# Nanobody swaps against a Chitinophaga lipocalin-like protein

The target is a lipocalin-like domain-containing protein from Chitinophaga.

Target sequence: MKHMLYITIFTLLLSCSKNKAHINEPLLGKWQLSINAYSIGGPIQEHAADPAKPVIVEFKKDGTYTNSADSKYTQYSADGNRIKLTGPGATSVTLQFTITGTTLMLTPIEPMCIEGCYTKYNAVK

Starting nanobody, numbered sequentially along the chain: QVQLVESGGGLVQAGGSLRLSCAASGFTLSNYNTYWYRQAPGKEREWVAAIYRIRGTTRYADSVKGRFTISRDNAKNTVYLQMNSLKPEDTAVYYCNVVNIGRYGELLNYWGQGTQVTVSA

This is the structural model for those sequences.
């Protein structure tokens, strides 16, 4: 009785972990856009976000993604330092992310800006 | 509704010329970098040319430099690729593309349907 119950509980716990969305704990939560960086034909230039039009992205534990300025992508999955964004009718994108303290940096890698491009965000308290 | 539509492809003899168009709707092209790519059968898609947001600076892959010219008509919201001195190795489906970080951090990843260019020997 006890050994069969223990085995059943252990098996259910392993099954639950297999059904989990791919999440990355430091990534979770809300992030406010602070910098856009892109080329205008030369080296990448950083541009400050417009403080009058705050942009918030959110990564939720259930795999939900939102961007307050863009509803195309609604889901994410994270693997290592990479994020895949998906949404109904949208071509998927793959981003590389780096978190340093309270700063998140996102860099598109598939597709990639030829000159490079990235965005930076501050964690929302 | 964002859309990119390529046109102007066709069959041409080596040494000939074609002008491709990429008409955009649902956004203003001059606010974004616009790229031409091409893909031959069984090969990876390769970058061909770029026209940059704001000032319209242009850049080209070495394989097409001096033969191809990218340009933008802001009034028509259209980017062009003038292809001169065409070679059989230029045969491909040509795509226009906007892959950009927008001014609000949004990821733009728009591709047209492509237009076939075939250059006969």
């Amino acid at each position: 009785m006890k050994h069969m119950l223990y085995i059943t509980i252990f098996t259910l716990l392993l099954s639950c972990s297999k059904n989990k969305a791919h999440i990355n704990e430091p990534l979770l939560g809300k992030w406010q856009l602070s910098i856009n960086a892109y080329s205008i034909g030369g080296p990448i230039q950083e541009h400050a976000a417009d403080p009058a039009k705050p942009v918030i992205v959110e990564f939720k534990k259930d795999g939900t993604y939102t961007n307050s300025a863009d509803s195309k992508y609604t889901q994410y999955s994270a693997d290592g330092n990479r994020i895949k964004l998906t949404g109904p009718g949208a071509t998927s994108v793959t981003l590389q992310f780096t978190i340093t303290g309270t700063t998140l940096m996102l860099t598109p890698i598939e597709p990639m800006c030829i000159e490079g491009c990235y965005t930076k965000y501050n964690a929302v308290k | 509704q964002v859309q990119l539509v390529e046109s102007g492809g066709g069959l041409v003899q080596a040494g000939g010329s074609l002008r491709l168009s990429c008409a955009a709707s649902g956004f203003t092209l001059s606010n974004y970098n616009t790229y031409w790519y091409r893909q031959a059968p069984g090969k990876e898609r390769e970058w061909v040319a770029a026209i940059y947001r704001i000032r319209g600076t242009t850049r080209y892959a070495d394989s097409v430099k001096g033969r191809f010219t990218i340009s933008r008509d802001n009034a028509k919201n259209t980017v062009y690729l003038q292809m001169n001195s065409l070679k059989p190795e230029d045969t491909a489906v040509y795509y226009c593309n906007v892959v950009n970080i927008g001014r609000y951090g949004e990821l733009l990843n728009y591709w047209g349907q492509g237009t076939q260019v075939t250059v006969s020997a």

All structures and effects on binding here are computed predictions, not measurements.

## The CDR3 tip and the CDR2 edge

Does binding go up, down or stay flat with proline in place of the binder's Arg103 and lysine in place of Glu106? Arg103's backbone hydrogen-bonds to the target's Asn36, and Glu106 lies against the target's Asp70.

Prediction: Up, and this mutant becomes the template. Both contacts persist, while nearby ones shift. Lysine probably suits the acidic Asp70 better, and proline may stiffen the loop, but neither swap is tested alone.

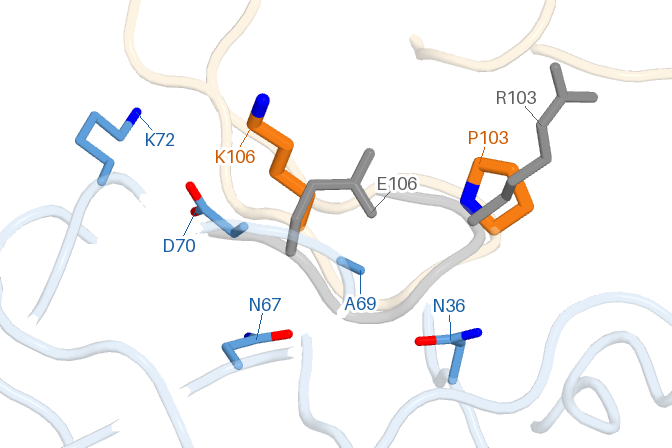
Proline at 103 and lysine at 106 near target Asn36 and Asp70, with old side chains gray, new ones orange and target residues blue. Each close-up shows one of several predicted models, with close polar atoms joined by dashes; the discussion ignores those that don't recur across predictions.

Does a mutant with tyrosine in place of Ile54 and histidine in place of Arg59 outperform the template? Ile54 touches the target's Ile40, and Arg59 hydrogen-bonds to the backbone of target Gly41.

Prediction: No, it falls far short, with no reliable placement on the target. Tyrosine may crowd this loop, or histidine may be too short to reach it.

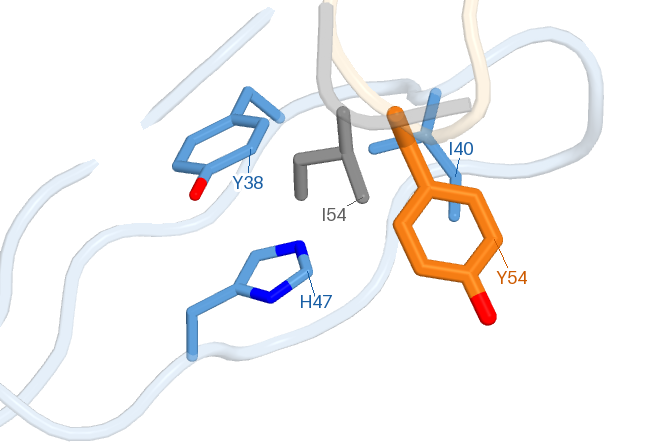
Tyrosine at 54, laid onto the template's pose near target Tyr38, Ile40 and His47.

Would the binder stick better with leucine in place of Pro103 and valine in place of Tyr104? Pro103's backbone bonds to target Asn36, and Tyr104 rests against target Lys53.

Prediction: No, binding is far worse, and the complex is uncertain. Losing proline's rigidity or tyrosine's reach could be responsible.

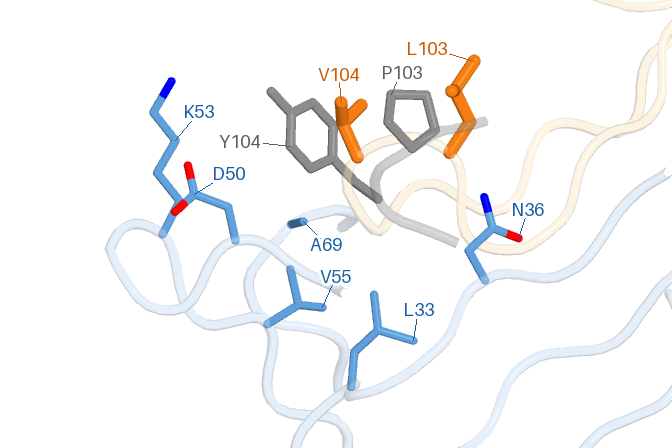
Leucine at 103 and valine at 104 near target Asn36, Lys53 and Val55.

## Around the target's Gly41 and Asn36

Which way does binding move with phenylalanine in place of Tyr52, lysine in place of Arg53 and glutamate in place of Lys106? Tyr52 covers target Ser39 through Gly41 and hydrogen-bonds to Glu115; the other two touch target Tyr38 and Asp70, respectively.

Prediction: Far down. Phenylalanine keeps most of the packing but cannot hydrogen-bond to target Glu115. The binder's Tyr35 also loses its bond there, and Asn33 its bond to target Ser39. The broken network probably matters, as may the return of an acid beside Asp70.

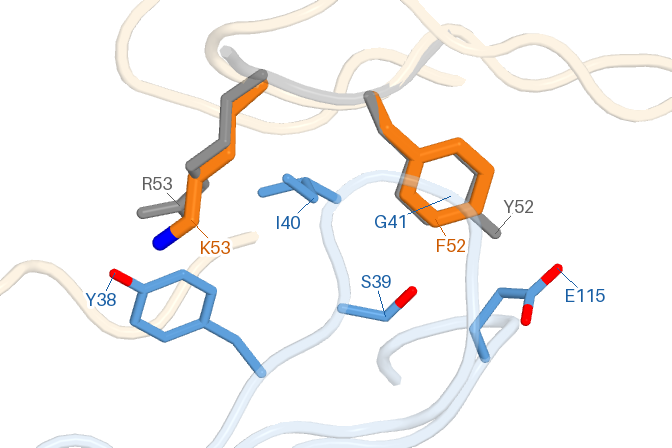
Phenylalanine at 52 and lysine at 53 near target Tyr38, Ile40 and Glu115, with the old binder laid onto the new pose.

Is the template bettered by tyrosine in place of Arg59 and glutamine in place of Gly102? Arg59 bonds to the backbone of target Gly41, while Gly102 grazes target Asn36.

Prediction: No, the mutant does far worse and has no dependable position on the target. Tyrosine may fail to replace arginine's bond, or glutamine may distort the CDR3 turn.

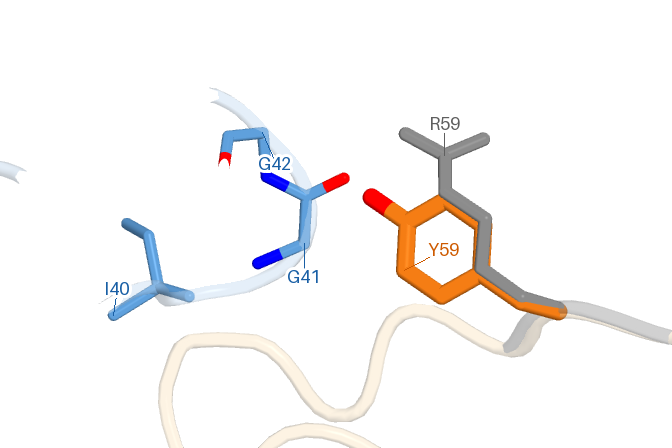
Tyrosine at 59, laid onto the template's pose near target Ile40, Gly41 and Gly42.

Do isoleucine in place of Tyr52 and threonine in place of Gly105 tighten binding? Tyr52 bridges the target's Ile40 loop and Glu115, and Gly105's backbone bonds to target Asn36.

Prediction: No, they weaken it greatly, leaving the pose unresolved. Isoleucine lacks tyrosine's ring and hydroxyl, and branched threonine may strain the turn.

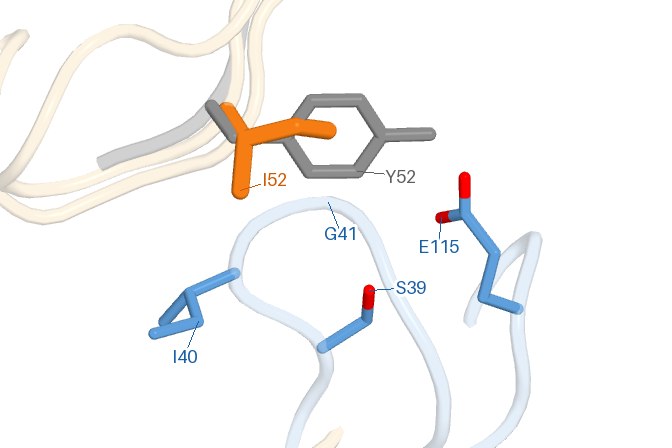
Isoleucine at 52, laid onto the template's pose near target Ile40, Gly41 and Glu115.

Up, down or flat: what follows from histidine in place of Arg59 and tyrosine in place of Gly105? The old residues hydrogen-bond to target Gly41 and Asn36, respectively.

Prediction: Sharply down, with no trustworthy contacts to inspect. Both positions also feature in earlier losses, suggesting that arginine's reach and glycine's compactness matter, though neither is isolated.

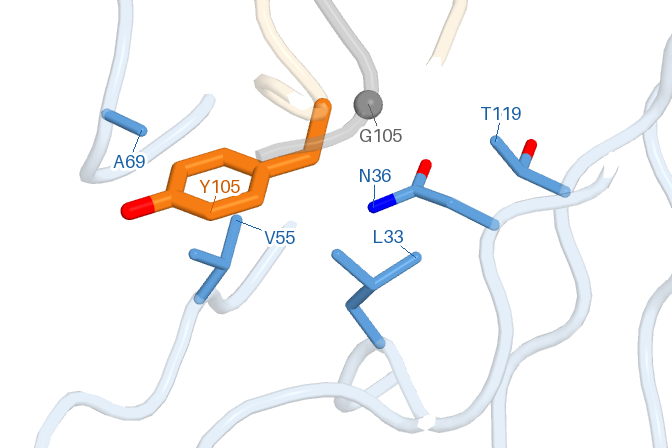
Tyrosine at 105 near target Leu33, Asn36 and Thr119.

Does the binder outdo the template with asparagine in place of Val99, valine in place of Gly102 and histidine in place of Tyr104? Val99 brushes target Met112 through Ile114, Gly102 skims target Asn36, and Tyr104 meets target Lys53.

Prediction: No, it underperforms badly, and no convincing complex emerges. Added polarity at 99 or bulk at 102 could be unfavorable, but the three effects cannot be separated.

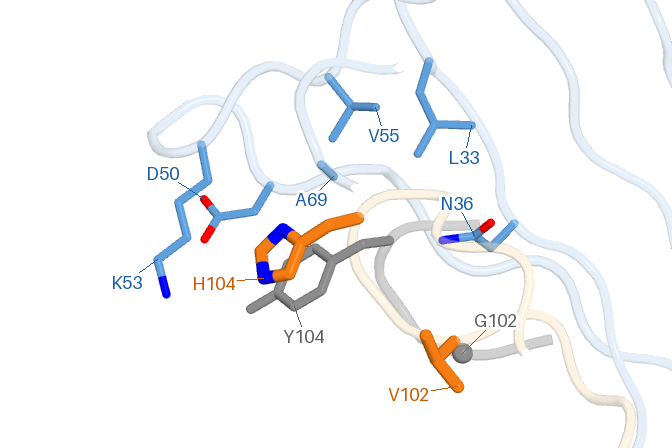
Valine at 102 and histidine at 104 near target Asn36, Lys53 and Val55.

## CDR1 and the flank of CDR3

Is the grip stronger with leucine in place of Tyr35 and valine in place of Lys106? Tyr35 leans on target Ile114 and hydrogen-bonds to Glu115, while Lys106 adjoins target Asp70.

Prediction: No, it is far weaker, and the binder's position is unclear. Both swaps take a polar partner from an acidic target residue, a plausible cost.

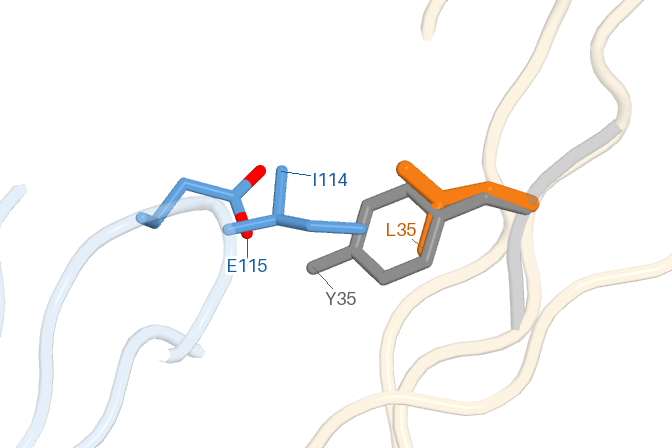
Leucine at 35, laid onto the template's pose near target Ile114 and Glu115.

Does binding rise, fall or hold with arginine in place of Tyr104 and phenylalanine in place of Leu107? Tyr104 touches target Lys53, and Leu107 sits on target Val93, Pro108 and Pro111.

Prediction: It rises, and both swaps enter the template. Arg104 hydrogen-bonds to the target backbone at Lys53 and Pro54 and contacts Val55 and Ala69. Phe107 keeps leucine's partners and adds a bond from its backbone to target Lys72. Arginine's long hydrogen-bond donor and the ring's broader nonpolar surface may both contribute.

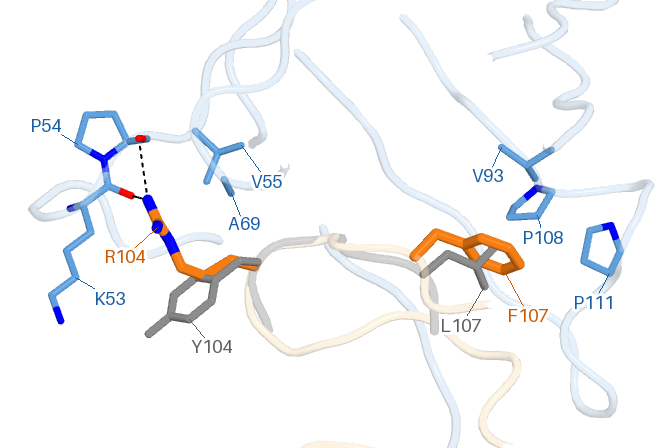
Arginine at 104 and phenylalanine at 107 near target Lys53, Pro54, Val93 and Pro111.

Do valine in place of Ile54, aspartate in place of Asn100 and histidine in place of Asn109 beat the template? On the target, the old residues respectively touch Ile40, graze Cys113 and touch Pro111.

Prediction: Yes, and this mutant becomes the template. His109 keeps its contact and adds target Thr91 and a hydrogen bond to Tyr73. Val54 still meets target Ile40, and Asp100 stays peripheral. Histidine offers the most visible explanation, though it is not isolated, and the binder's Gly102 and Phe107 lose backbone bonds.

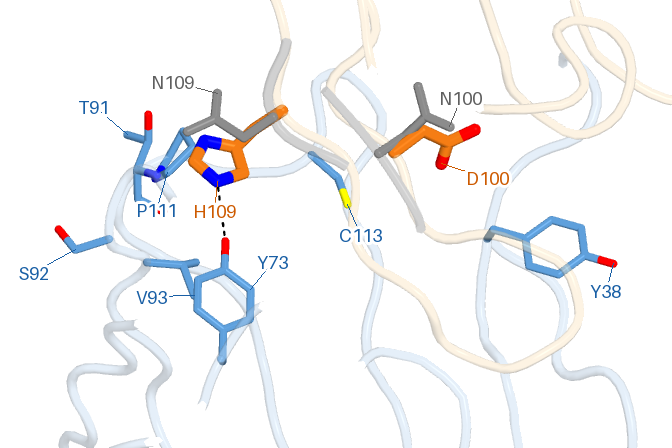
Aspartate at 100 and histidine at 109 near target Tyr73, Thr91, Pro111 and Cys113.

Would histidine in place of Asn97 and leucine in place of Phe107 help the binder stick? Asn97 just reaches target Ile114, and Phe107 covers target Val93, Pro108, Pro111 and Cys113.

Prediction: No, binding is far worse. His97 makes no consistent target contact, and Leu107 retains only Val93. Poorer coverage of this nonpolar patch is probably part of the cause.

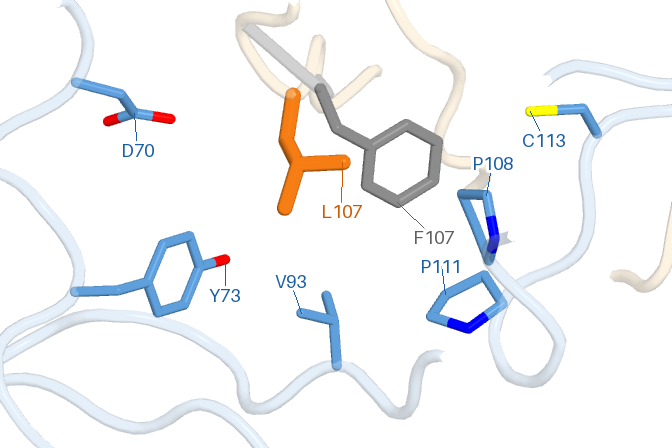
Leucine at 107 near target Val93, Pro108, Pro111 and Cys113.

Is binding up, down or flat with asparagine in place of Tyr35 and histidine in place of Arg55? Tyr35 lies against target Ile114 and hydrogen-bonds to Glu115, while Arg55 only skims target Ile40.

Prediction: Far down, with no credible arrangement of the two proteins. Asparagine is polar but may be too short to stand in for tyrosine; histidine's share is unknown.

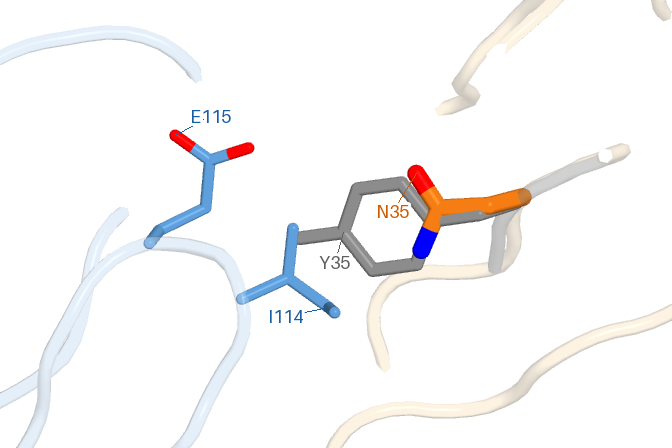
Asparagine at 35, laid onto the template's pose near target Ile114 and Glu115.

Does a mutant with serine in place of Gly102 and leucine in place of Phe107 outperform the template? Gly102 lightly touches target Asn36, while Phe107 spans the target patch of Val93, Pro108, Pro111 and Cys113.

Prediction: No, it underperforms. Serine adds no contact, leucine misses Cys113, and the binder's His109 loses target Tyr73 and Thr91. A second loss with leucine suggests that the ring helps, though both mutants carry another swap.

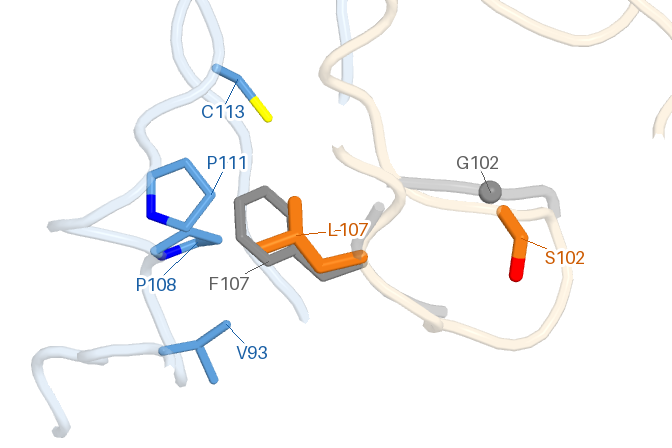
Serine at 102 and leucine at 107, shown with target Val93, Pro108, Pro111 and Cys113.

Would the binder hold on better with isoleucine in place of Tyr35 and glutamine in place of Gly105? Tyr35 contacts target Ile114 and bonds to Glu115, and Gly105's backbone bonds to target Asn36.

Prediction: No, binding is much weaker, and the binder cannot be placed reliably. Isoleucine's side chain cannot supply tyrosine's hydrogen bond, and glutamine may crowd the turn.

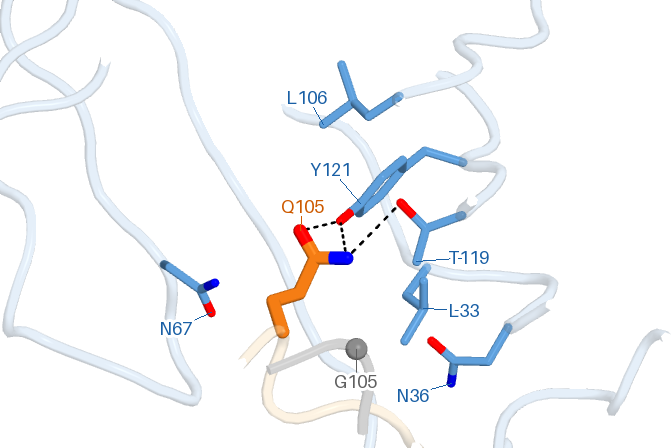
Glutamine at 105 near target Leu33, Asn36 and Thr119.

## The whole interface

The best design carries Val54, Asp100, Pro103, Arg104, Lys106, Phe107 and His109. It is predicted to bind far better than the starting nanobody, through a confidently modelled interface.

Final sequence: QVQLVESGGGLVQAGGSLRLSCAASGFTLSNYNTYWYRQAPGKEREWVAAIYRVRGTTRYADSVKGRFTISRDNAKNTVYLQMNSLKPEDTAVYYCNVVDIGPRGKFLHYWGQGTQVTVSA

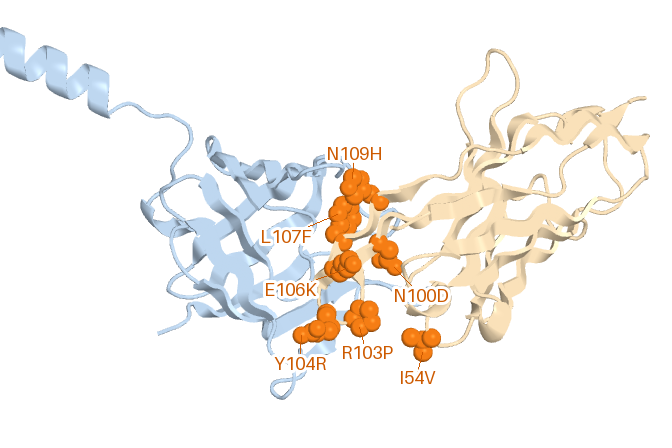
The final complex, with the target pale blue, the binder pale orange and the side chains that differ from the start as orange spheres.

What does this target want from a binder? The predictions favor tyrosines at binder positions 35 and 52 to hydrogen-bond with target Glu115, and arginine at 59 to reach the backbone of target Gly41. In CDR3 they favor a compact turn beside target Asn36, with glycines at 102 and 105 and proline at 103. They also prefer a long hydrogen-bond donor at 104, a positive charge at 106 beside target Asp70, an aromatic ring at 107 on the nonpolar patch, and histidine at 109 for target Tyr73.

They disfavor replacing either tyrosine or Arg59, enlarging the glycines, putting an acid at 106 and shrinking 107. Since every mutant combines swaps, each of these preferences remains an inference.